# Tuning a minibinder against MutT

The target is DNA mismatch repair protein MutT.

Target sequence: MQNKKLPGVGVAVIIRKNNVLLGKRIGSHGEGTWQFPGGHLEFNEKLEDCAKREALEETNLKVKEIKFAAITNDLFKHENKHYITIFMVADYNSGKETIMEPKKCLEWKWFAWNKFPQPIFLPCQNLLKQNFNPFQT

Starting minibinder: MSERERRLRRLADQLLEAVEDGDGDRFAELASQVPRDDLPYLAIYAHERDPDGASEVIEGLQAYIRRQ

This is the structural model for those sequences.
């Protein structure tokens, strides 16, 4: 009997403060690539609450005006992982970006949307293929 | 379970049926019944219901969102 492996559900938070916040991954799949803050959606957690929680837990930032932006279906073939990523856009509210989880993130930096660092994490690559821009209505 | 959640779960089931049937017009019509902020819950609920079929629902929702 073969057990079906289920994809994870992740929430990524695109935090706007003129630029967007990205962090360099360490200690997991996609190590060395740049990603938005985020993590797994928890049981009975609303997407906005997840975005707010992950932003605070990982970056020490409080955010506001959280809105749904996009969905990606992310197949990490070499790592045998599969995620559905829900991208939420939020505005910076307060705090100073801090590495709150040093085993998972090497640094946080702000980048212009069209000046992304390389390499970028697969869900971010897939998001960009959708011609998405968090600064356009 | 709230009535909103029950409705979204029912819509997710219908989206799964639409992708199985190859009915893109029905898919778009169903997606149009919810506000943009609720679209990601359709993907989440479809994934809970039928993980294999959910990939096509997600791709359909991506296309729908892009056209908005």
């Amino acid at each position: 009997m073969q057990n079906k492996k289920l994809p994870g559900v992740g929430v990524a938070v695109i935090i706007r403060k003129n630029n967007v916040l990205l962090g360099k991954r360490i200690g997991s799949h996609g190590e060395g690539t740049w990603q938005f803050p985020g993590g797994h959606l928890e049981f009975n957690e609303k997407l906005e609450d997840c975005a707010k929680r992950e932003a605070l837990e990982e970056t020490n930032l409080k955010v506001k005006e959280i809105k749904f932006a996009a969905i990606t279906n992310d197949l990490f073939k070499h790592e045998n992982k599969h995620y559905i990523t829900i991208f939420m856009v939020a505005d910076y509210n307060s705090g100073k970006e801090t590495i709150m989880e040093p085993k998972k993130c090497l640094e946080w930096k702000w980048f212009a949307w069209n000046k992304f660092p390389q390499p970028i994490f697969l869900p971010c690559q897939n998001l960009l293929k959708q011609n998405f821009n968090p600064f356009q209505t | 379970m709230s009535e909103r959640e029950r409705r979204l779960r029912r819509l997710a089931d219908q989206l799964l049926e639409a992708v199985e049937d190859g009915d893109g017009d029905r898919f778009a019509e169903l997606a149009s019944q919810v506000p943009r902020d609720d679209l990601p819950y359709l993907a989440i609920y479809a994934h809970e219901r039928d993980p294999d079929g959910a990939s096509e629902v997600i791709e359909g929702l991506q296309a729908y969102i892009r056209r908005q």

All structures and binding effects here are computed, and confirming them would take experiments.

## Round 1: What does L39→A/P51→F do?

Prediction: binding is greatly reduced. In binder helix 3, alanine gives up a faint contact with target F68. In helix 4, phenylalanine meets target K5, whereas proline rested against L6. The salt bridge from binder D52 to target K4 also disappears. The starting design remains our reference, the best design so far.

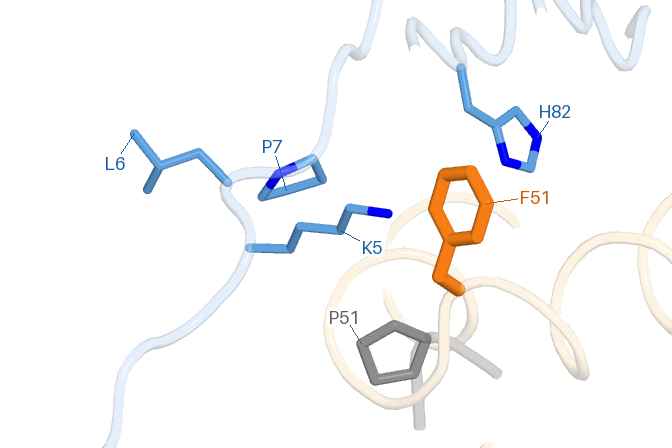
P51→F near target K5 and L6, with the old side chain gray, the new one orange and target residues blue. Only one of the repeated predictions is pictured each time, with dashes for its possible hydrogen bonds; a bond that most other predictions lack is treated as absent in the text.

## Round 2: How does R36→Y/H47→L/P51→M fare?

Prediction: binding is reduced. Tyrosine preserves the hydrogen bond to target A69's backbone, but leucine's nonpolar side chain cannot replace histidine's bond to the backbone of target P7. Methionine also loses proline's contact with target L6.

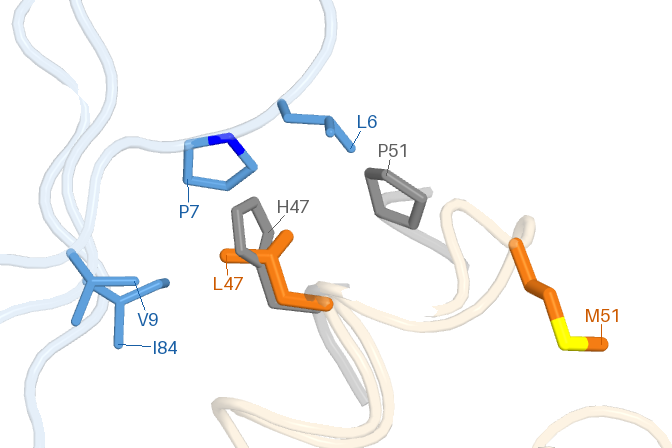
H47→L/P51→M beside target L6, P7 and I84.

## Round 3: What follows from D52→E/Q62→I?

Prediction: binding is improved, making this the reference. Glutamate keeps the salt bridge to target K4. Isoleucine trades a backbone hydrogen bond for packing against target strand residues I71 and T72, which plausibly suit a branched, nonpolar partner. Binder E59 and R66 also gain hydrogen bonds, so the benefit may be shared.

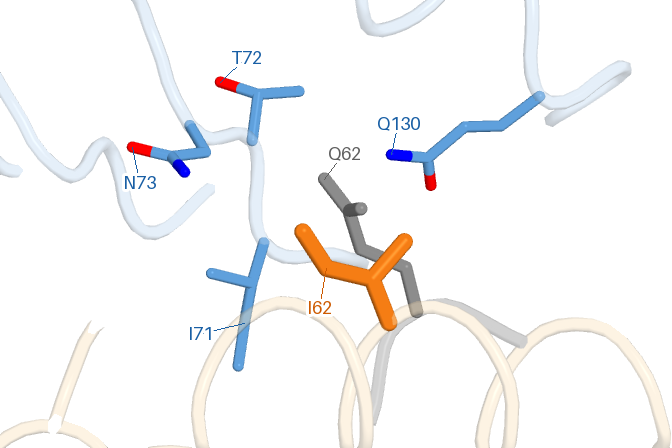
Q62→I alongside target I71 and T72.

## Round 4: Does D37→N/I44→V change binding?

Prediction: binding is essentially unchanged, and the reference stays. Asparagine, like aspartate, hydrogen-bonds to target F68's backbone. The smaller valine still reaches target L41 but loses L47, suggesting that this contact is dispensable.

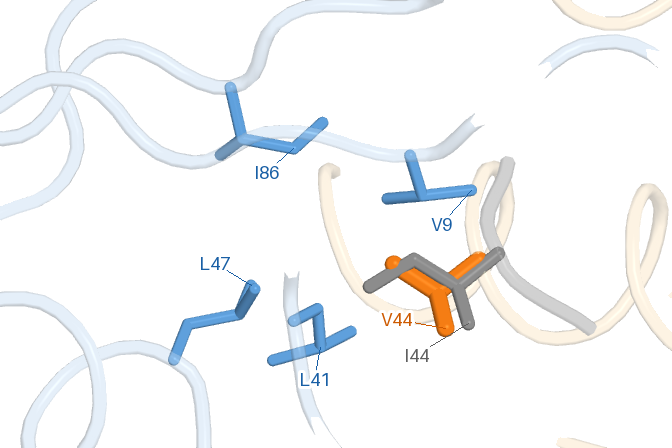
I44→V near target L41 and L47.

## Round 5: What about A43→G/R66→N?

Prediction: binding is about the same, so neither mutation is kept. Binder A43 only grazed target I71, leaving glycine little contact to lose. Asparagine stays against target Q130 while dropping arginine's hydrogen bond to the K129 backbone, apparently at little cost.

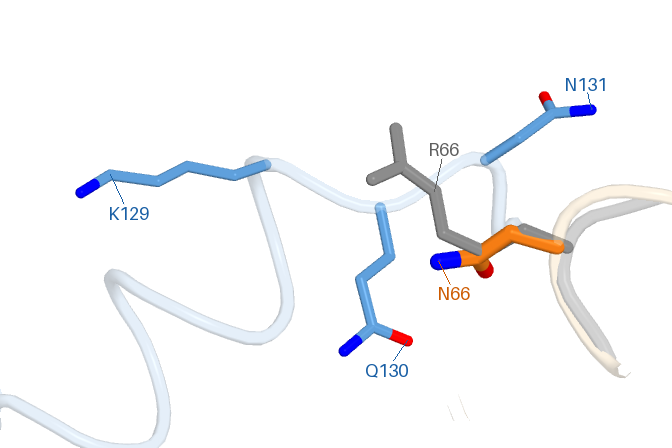
R66→N beside target K129 and Q130.

## Round 6: Where does Y41→H/E59→D lead?

Prediction: binding is reduced. Binder Y41 lay against target L47 and hydrogen-bonded to its backbone and to E48, whereas the shorter histidine merely brushes L47. Aspartate retains the bond to target N73, making the lost tyrosine the likelier cause.

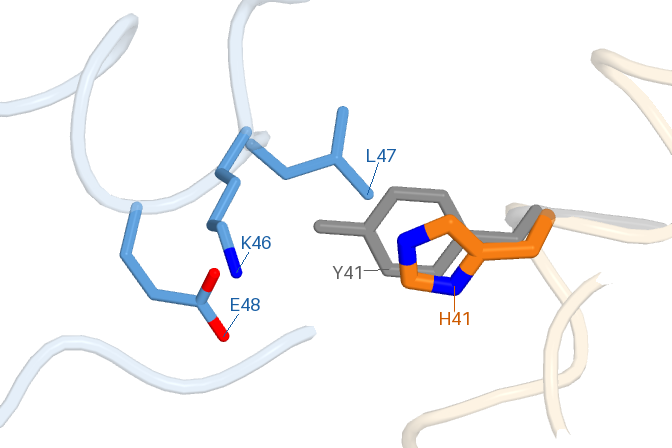
Y41→H facing target K46, L47 and E48.

## Round 7: What comes of I44→V/S55→A/I58→V?

Prediction: binding is improved, and all three smaller side chains enter the reference. Binder V44 keeps contact with target L41, V58 keeps target I84, and A55 skims target N73 and H82. Binder R36 gains a hydrogen bond to target F68's backbone. Trimming may let the helices settle better, though no single mutation can claim the credit.

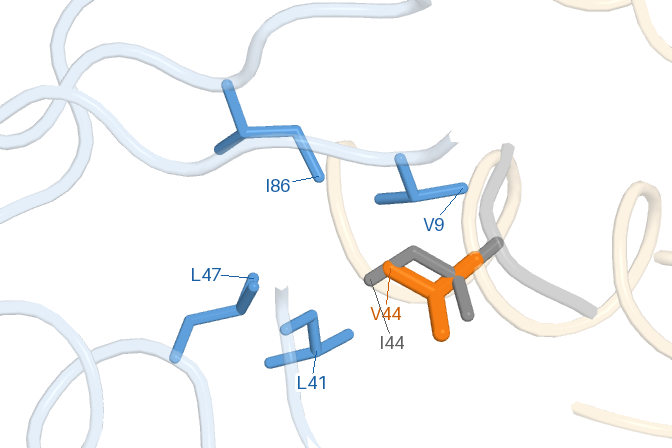
I44→V among target V9, L41, L47 and I86.

## Round 8: How does Y41→L/E52→P affect binding?

Prediction: binding is greatly reduced, and the binder cannot be placed reliably. Leucine lacks the hydroxyl that tyrosine offered target L47 and E48. Proline removes the charge that paired with target K4 and may disturb helix 4. Either could be responsible.

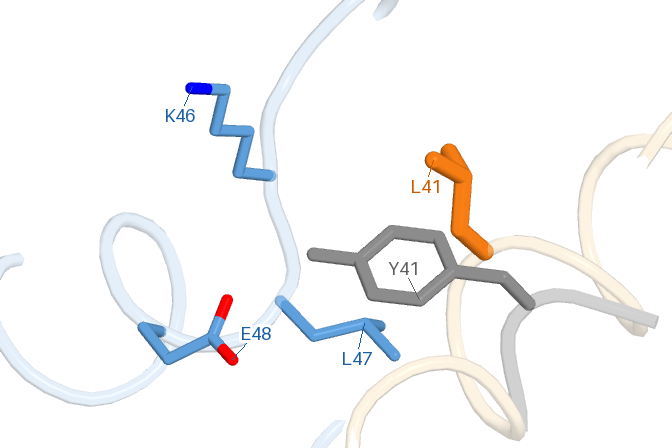
Y41→L, overlaid on the reference pose, near target L47 and E48.

## Round 9: What happens with R36→Q/L61→I?

Prediction: binding is reduced. Arginine lay along target F68 and hydrogen-bonded to the F68 and A69 backbones, but the shorter glutamine hardly reaches F68. Isoleucine, branching closer to its backbone than leucine, loosens the contact with target I71.

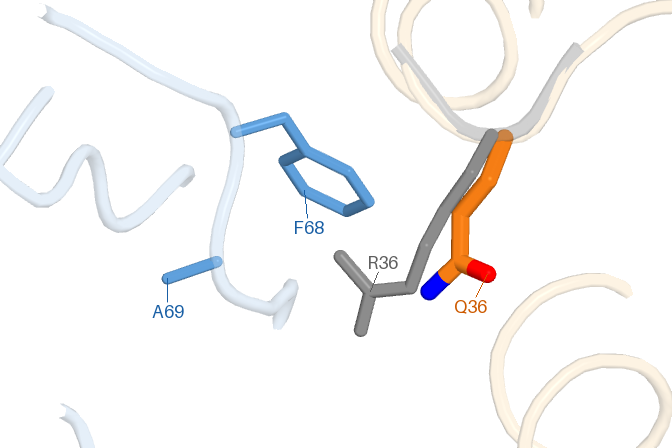
R36→Q next to target F68 and A69.

## Round 10: What is the effect of A54→L/I65→M?

Prediction: binding is improved, and this becomes the reference. Alanine had no consistent partner, while leucine reaches target loop residue P7 and strand residue I84. Methionine maintains the contact with target F68. Covering the nonpolar P7 and I84 patch is the likelier benefit, although the mutations arrive together.

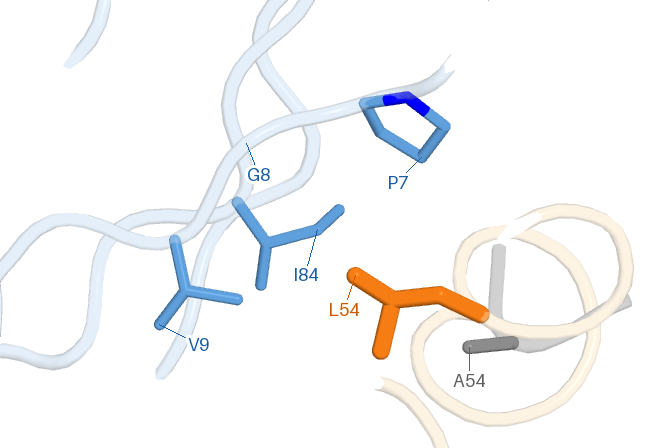
A54→L beside target P7 and I84.

## Round 11: How does P40→K/M65→I compare?

Prediction: binding is sharply reduced. Binder P40 nestled among target L47, F68 and I86. Lysine exchanges I86 for M88 and forms a salt bridge with target E48, but binder Y41 loses its backbone hydrogen bond to target L47. A long, charged chain probably fits this greasy patch poorly. Isoleucine also loses target F68.

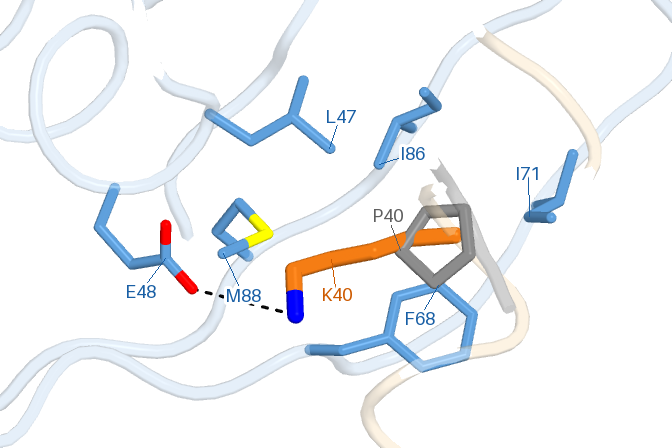
P40→K among target L47, E48, F68 and I86.

## Round 12: What does A43→F/E52→Q/E59→D bring?

Prediction: binding is greatly reduced, with no dependable structure to explain why. Phenylalanine might crowd target I71, which alanine lightly touched. The other mutations could disturb binder E52's contact with target L6 and binder E59's bond to target N73.

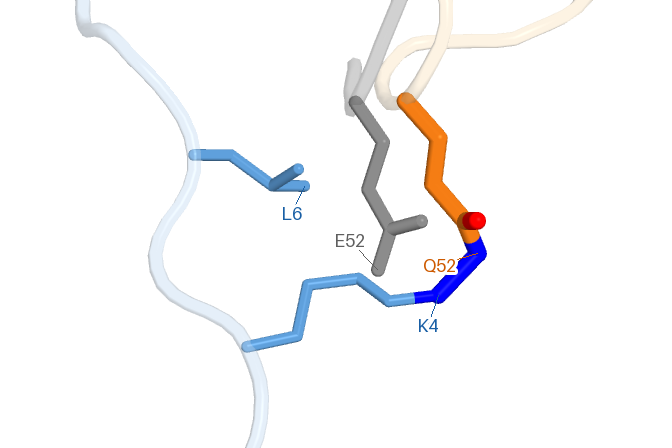
E52→Q near target K4 and L6.

## Round 13: Does R36→D/V44→L/L54→A shift binding?

Prediction: binding is much reduced. Leucine at 44 adds contacts with target L47 and I86, but aspartate loses the bond to target A69's backbone, and alanine largely uncovers target P7 and I84. Those losses may outweigh any gain.

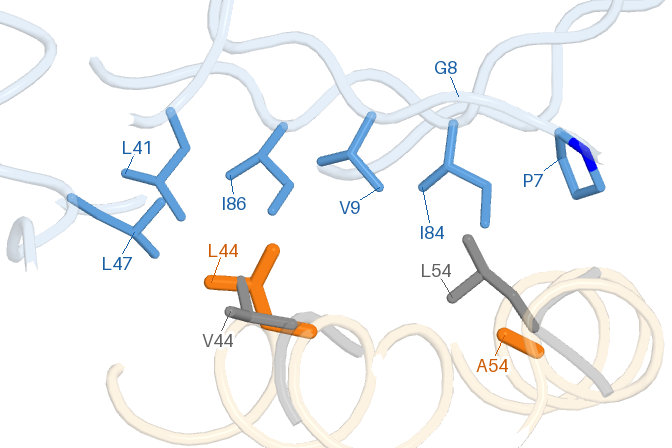
V44→L/L54→A with target P7, L41, L47 and I84.

## Round 14: What results from P51→S/L54→T?

Prediction: binding is reduced. Serine only brushes target L6, while threonine loses target P7 and scarcely meets I84. Small polar side chains seem poor substitutes on this hydrophobic surface.

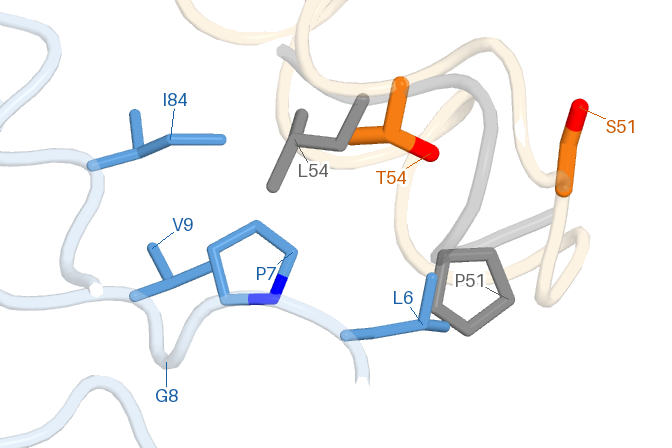
P51→S/L54→T near target L6, P7 and I84.

## Round 15: How does V44→P/E52→D/L54→V turn out?

Prediction: binding is greatly reduced, and no trustworthy arrangement emerges. Proline may distort helix 3 where valine met target L41. The shorter aspartate and valine might also fall short of target L6 and P7, though this is conjecture.

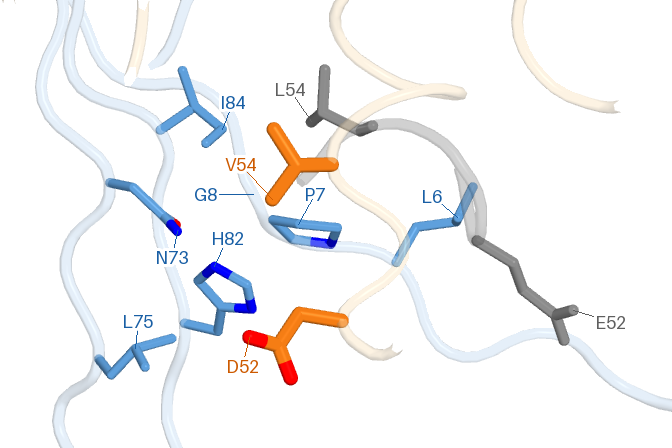
E52→D/L54→V with target L6, P7 and I84.

## Round 16: What changes with P40→K/M65→L?

Prediction: binding is sharply reduced. Leucine preserves the contact with target F68, which points suspicion at lysine. Despite its salt bridge to target E48, the contact with target I86 and binder Y41's bond to target L47 vanish again. Binder D37 also sits near target E48, where like charges may repel.

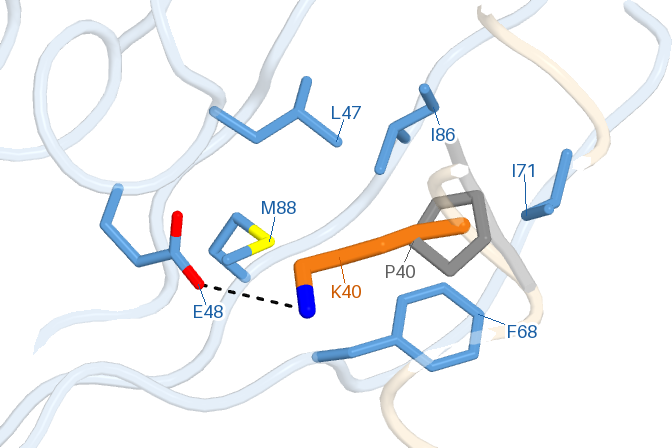
P40→K beside target E48, F68, I86 and M88.

## Round 17: What does V44→M/P51→W do?

Prediction: binding is greatly reduced. Methionine adds contacts with target L47 and I86, but bulky tryptophan makes only glancing contact with target L6, and binder V58 loses target I71. The target loop may prefer compact proline, consistent with the earlier replacements at 51.

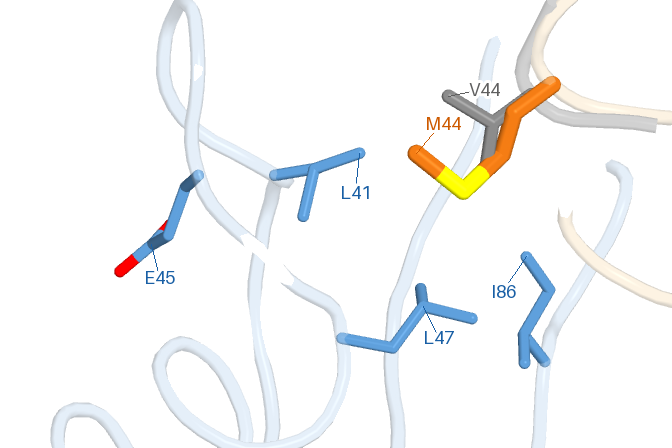
V44→M among target L41, L47 and I86.

## Round 18: How does P40→W/E59→D fare?

Prediction: binding is strongly reduced, and the binder's placement is uncertain. Tryptophan is plausibly too large for proline's niche among target L47, F68 and I86. Aspartate could still bond to target N73 in round 6, but it may contribute to the loss.

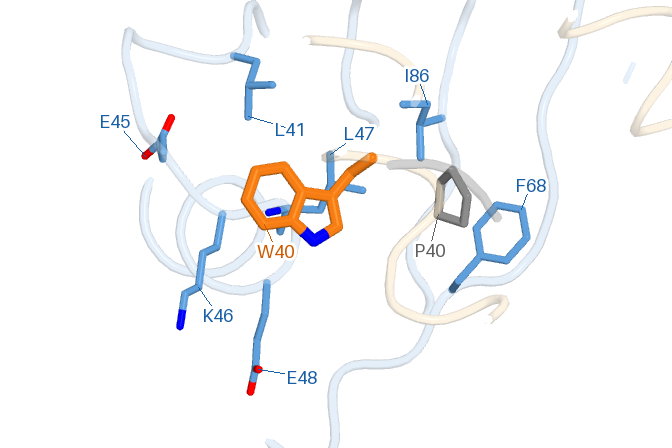
P40→W, overlaid on the reference pose, near target L47, F68 and I86.

## Round 19: What follows from D37→H/P40→A/V58→I?

Prediction: binding is greatly reduced. Histidine grazes target F68 as aspartate did, and isoleucine keeps valine's partners, target I71 and I84. Alanine retains target F68 but loses L47 and I86, suggesting that it underfills proline's niche. Binder L54 also loses target P7.

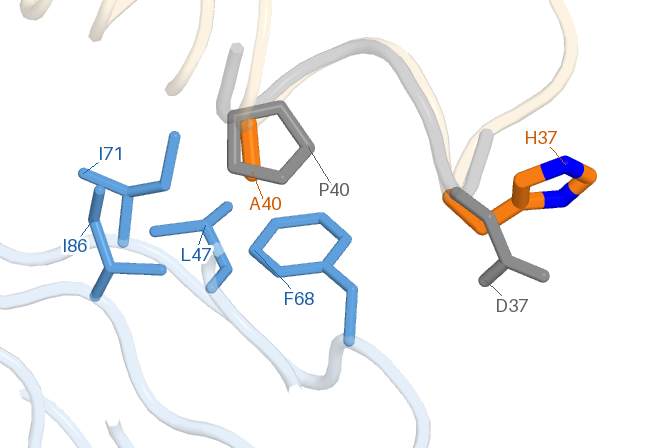
D37→H/P40→A near target L47, F68 and I86.

## The resulting design: I44→V/D52→E/A54→L/S55→A/I58→V/Q62→I/I65→M

The best design is the round 10 reference, which also carries the mutations from rounds 3 and 7. Its predicted binding is greatly improved over the start, and its interface is modelled with confidence.

Final sequence: MSERERRLRRLADQLLEAVEDGDGDRFAELASQVPRDDLPYLAVYAHERDPEGLAEVVEGLIAYMRRQ

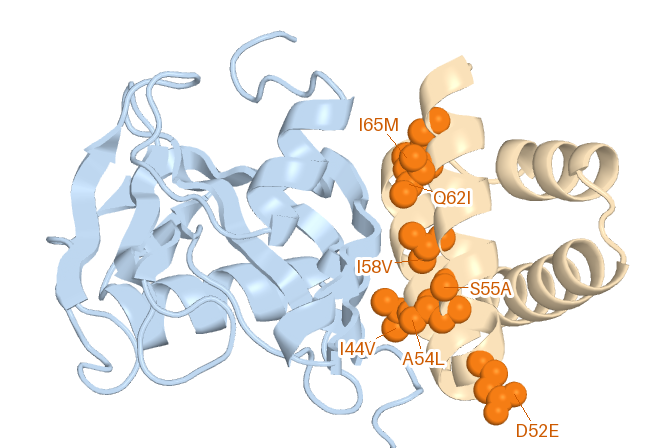
The final complex, with the target pale blue, the binder pale orange and mutated side chains as orange spheres.

## What MutT wants from a binder

On binder helix 3, the predictions favor proline at 40 against target L47, F68 and I86, with valine sufficient at 44 beside target L41. They also favor side chains that can hydrogen-bond to the target backbone: binder R36, Y41 and H47 reach target A69, L47 and P7, respectively.

On helix 4, they favor mostly nonpolar contacts: proline at 51 against target L6, leucine at 54 over P7 and I84, valine at 58 and isoleucine at 62 along I71, and methionine at 65 against F68. Binder E59 adds a hydrogen bond to target N73.

Because mutations come in groups, these individual preferences are inferences. Still, the predictions argue against replacing either binder proline, shrinking L54, or giving up the hydrogen bonds of R36 and Y41. Extra bulk or a new salt bridge is not expected to make up for a poorer fit to the target's hydrophobic surface.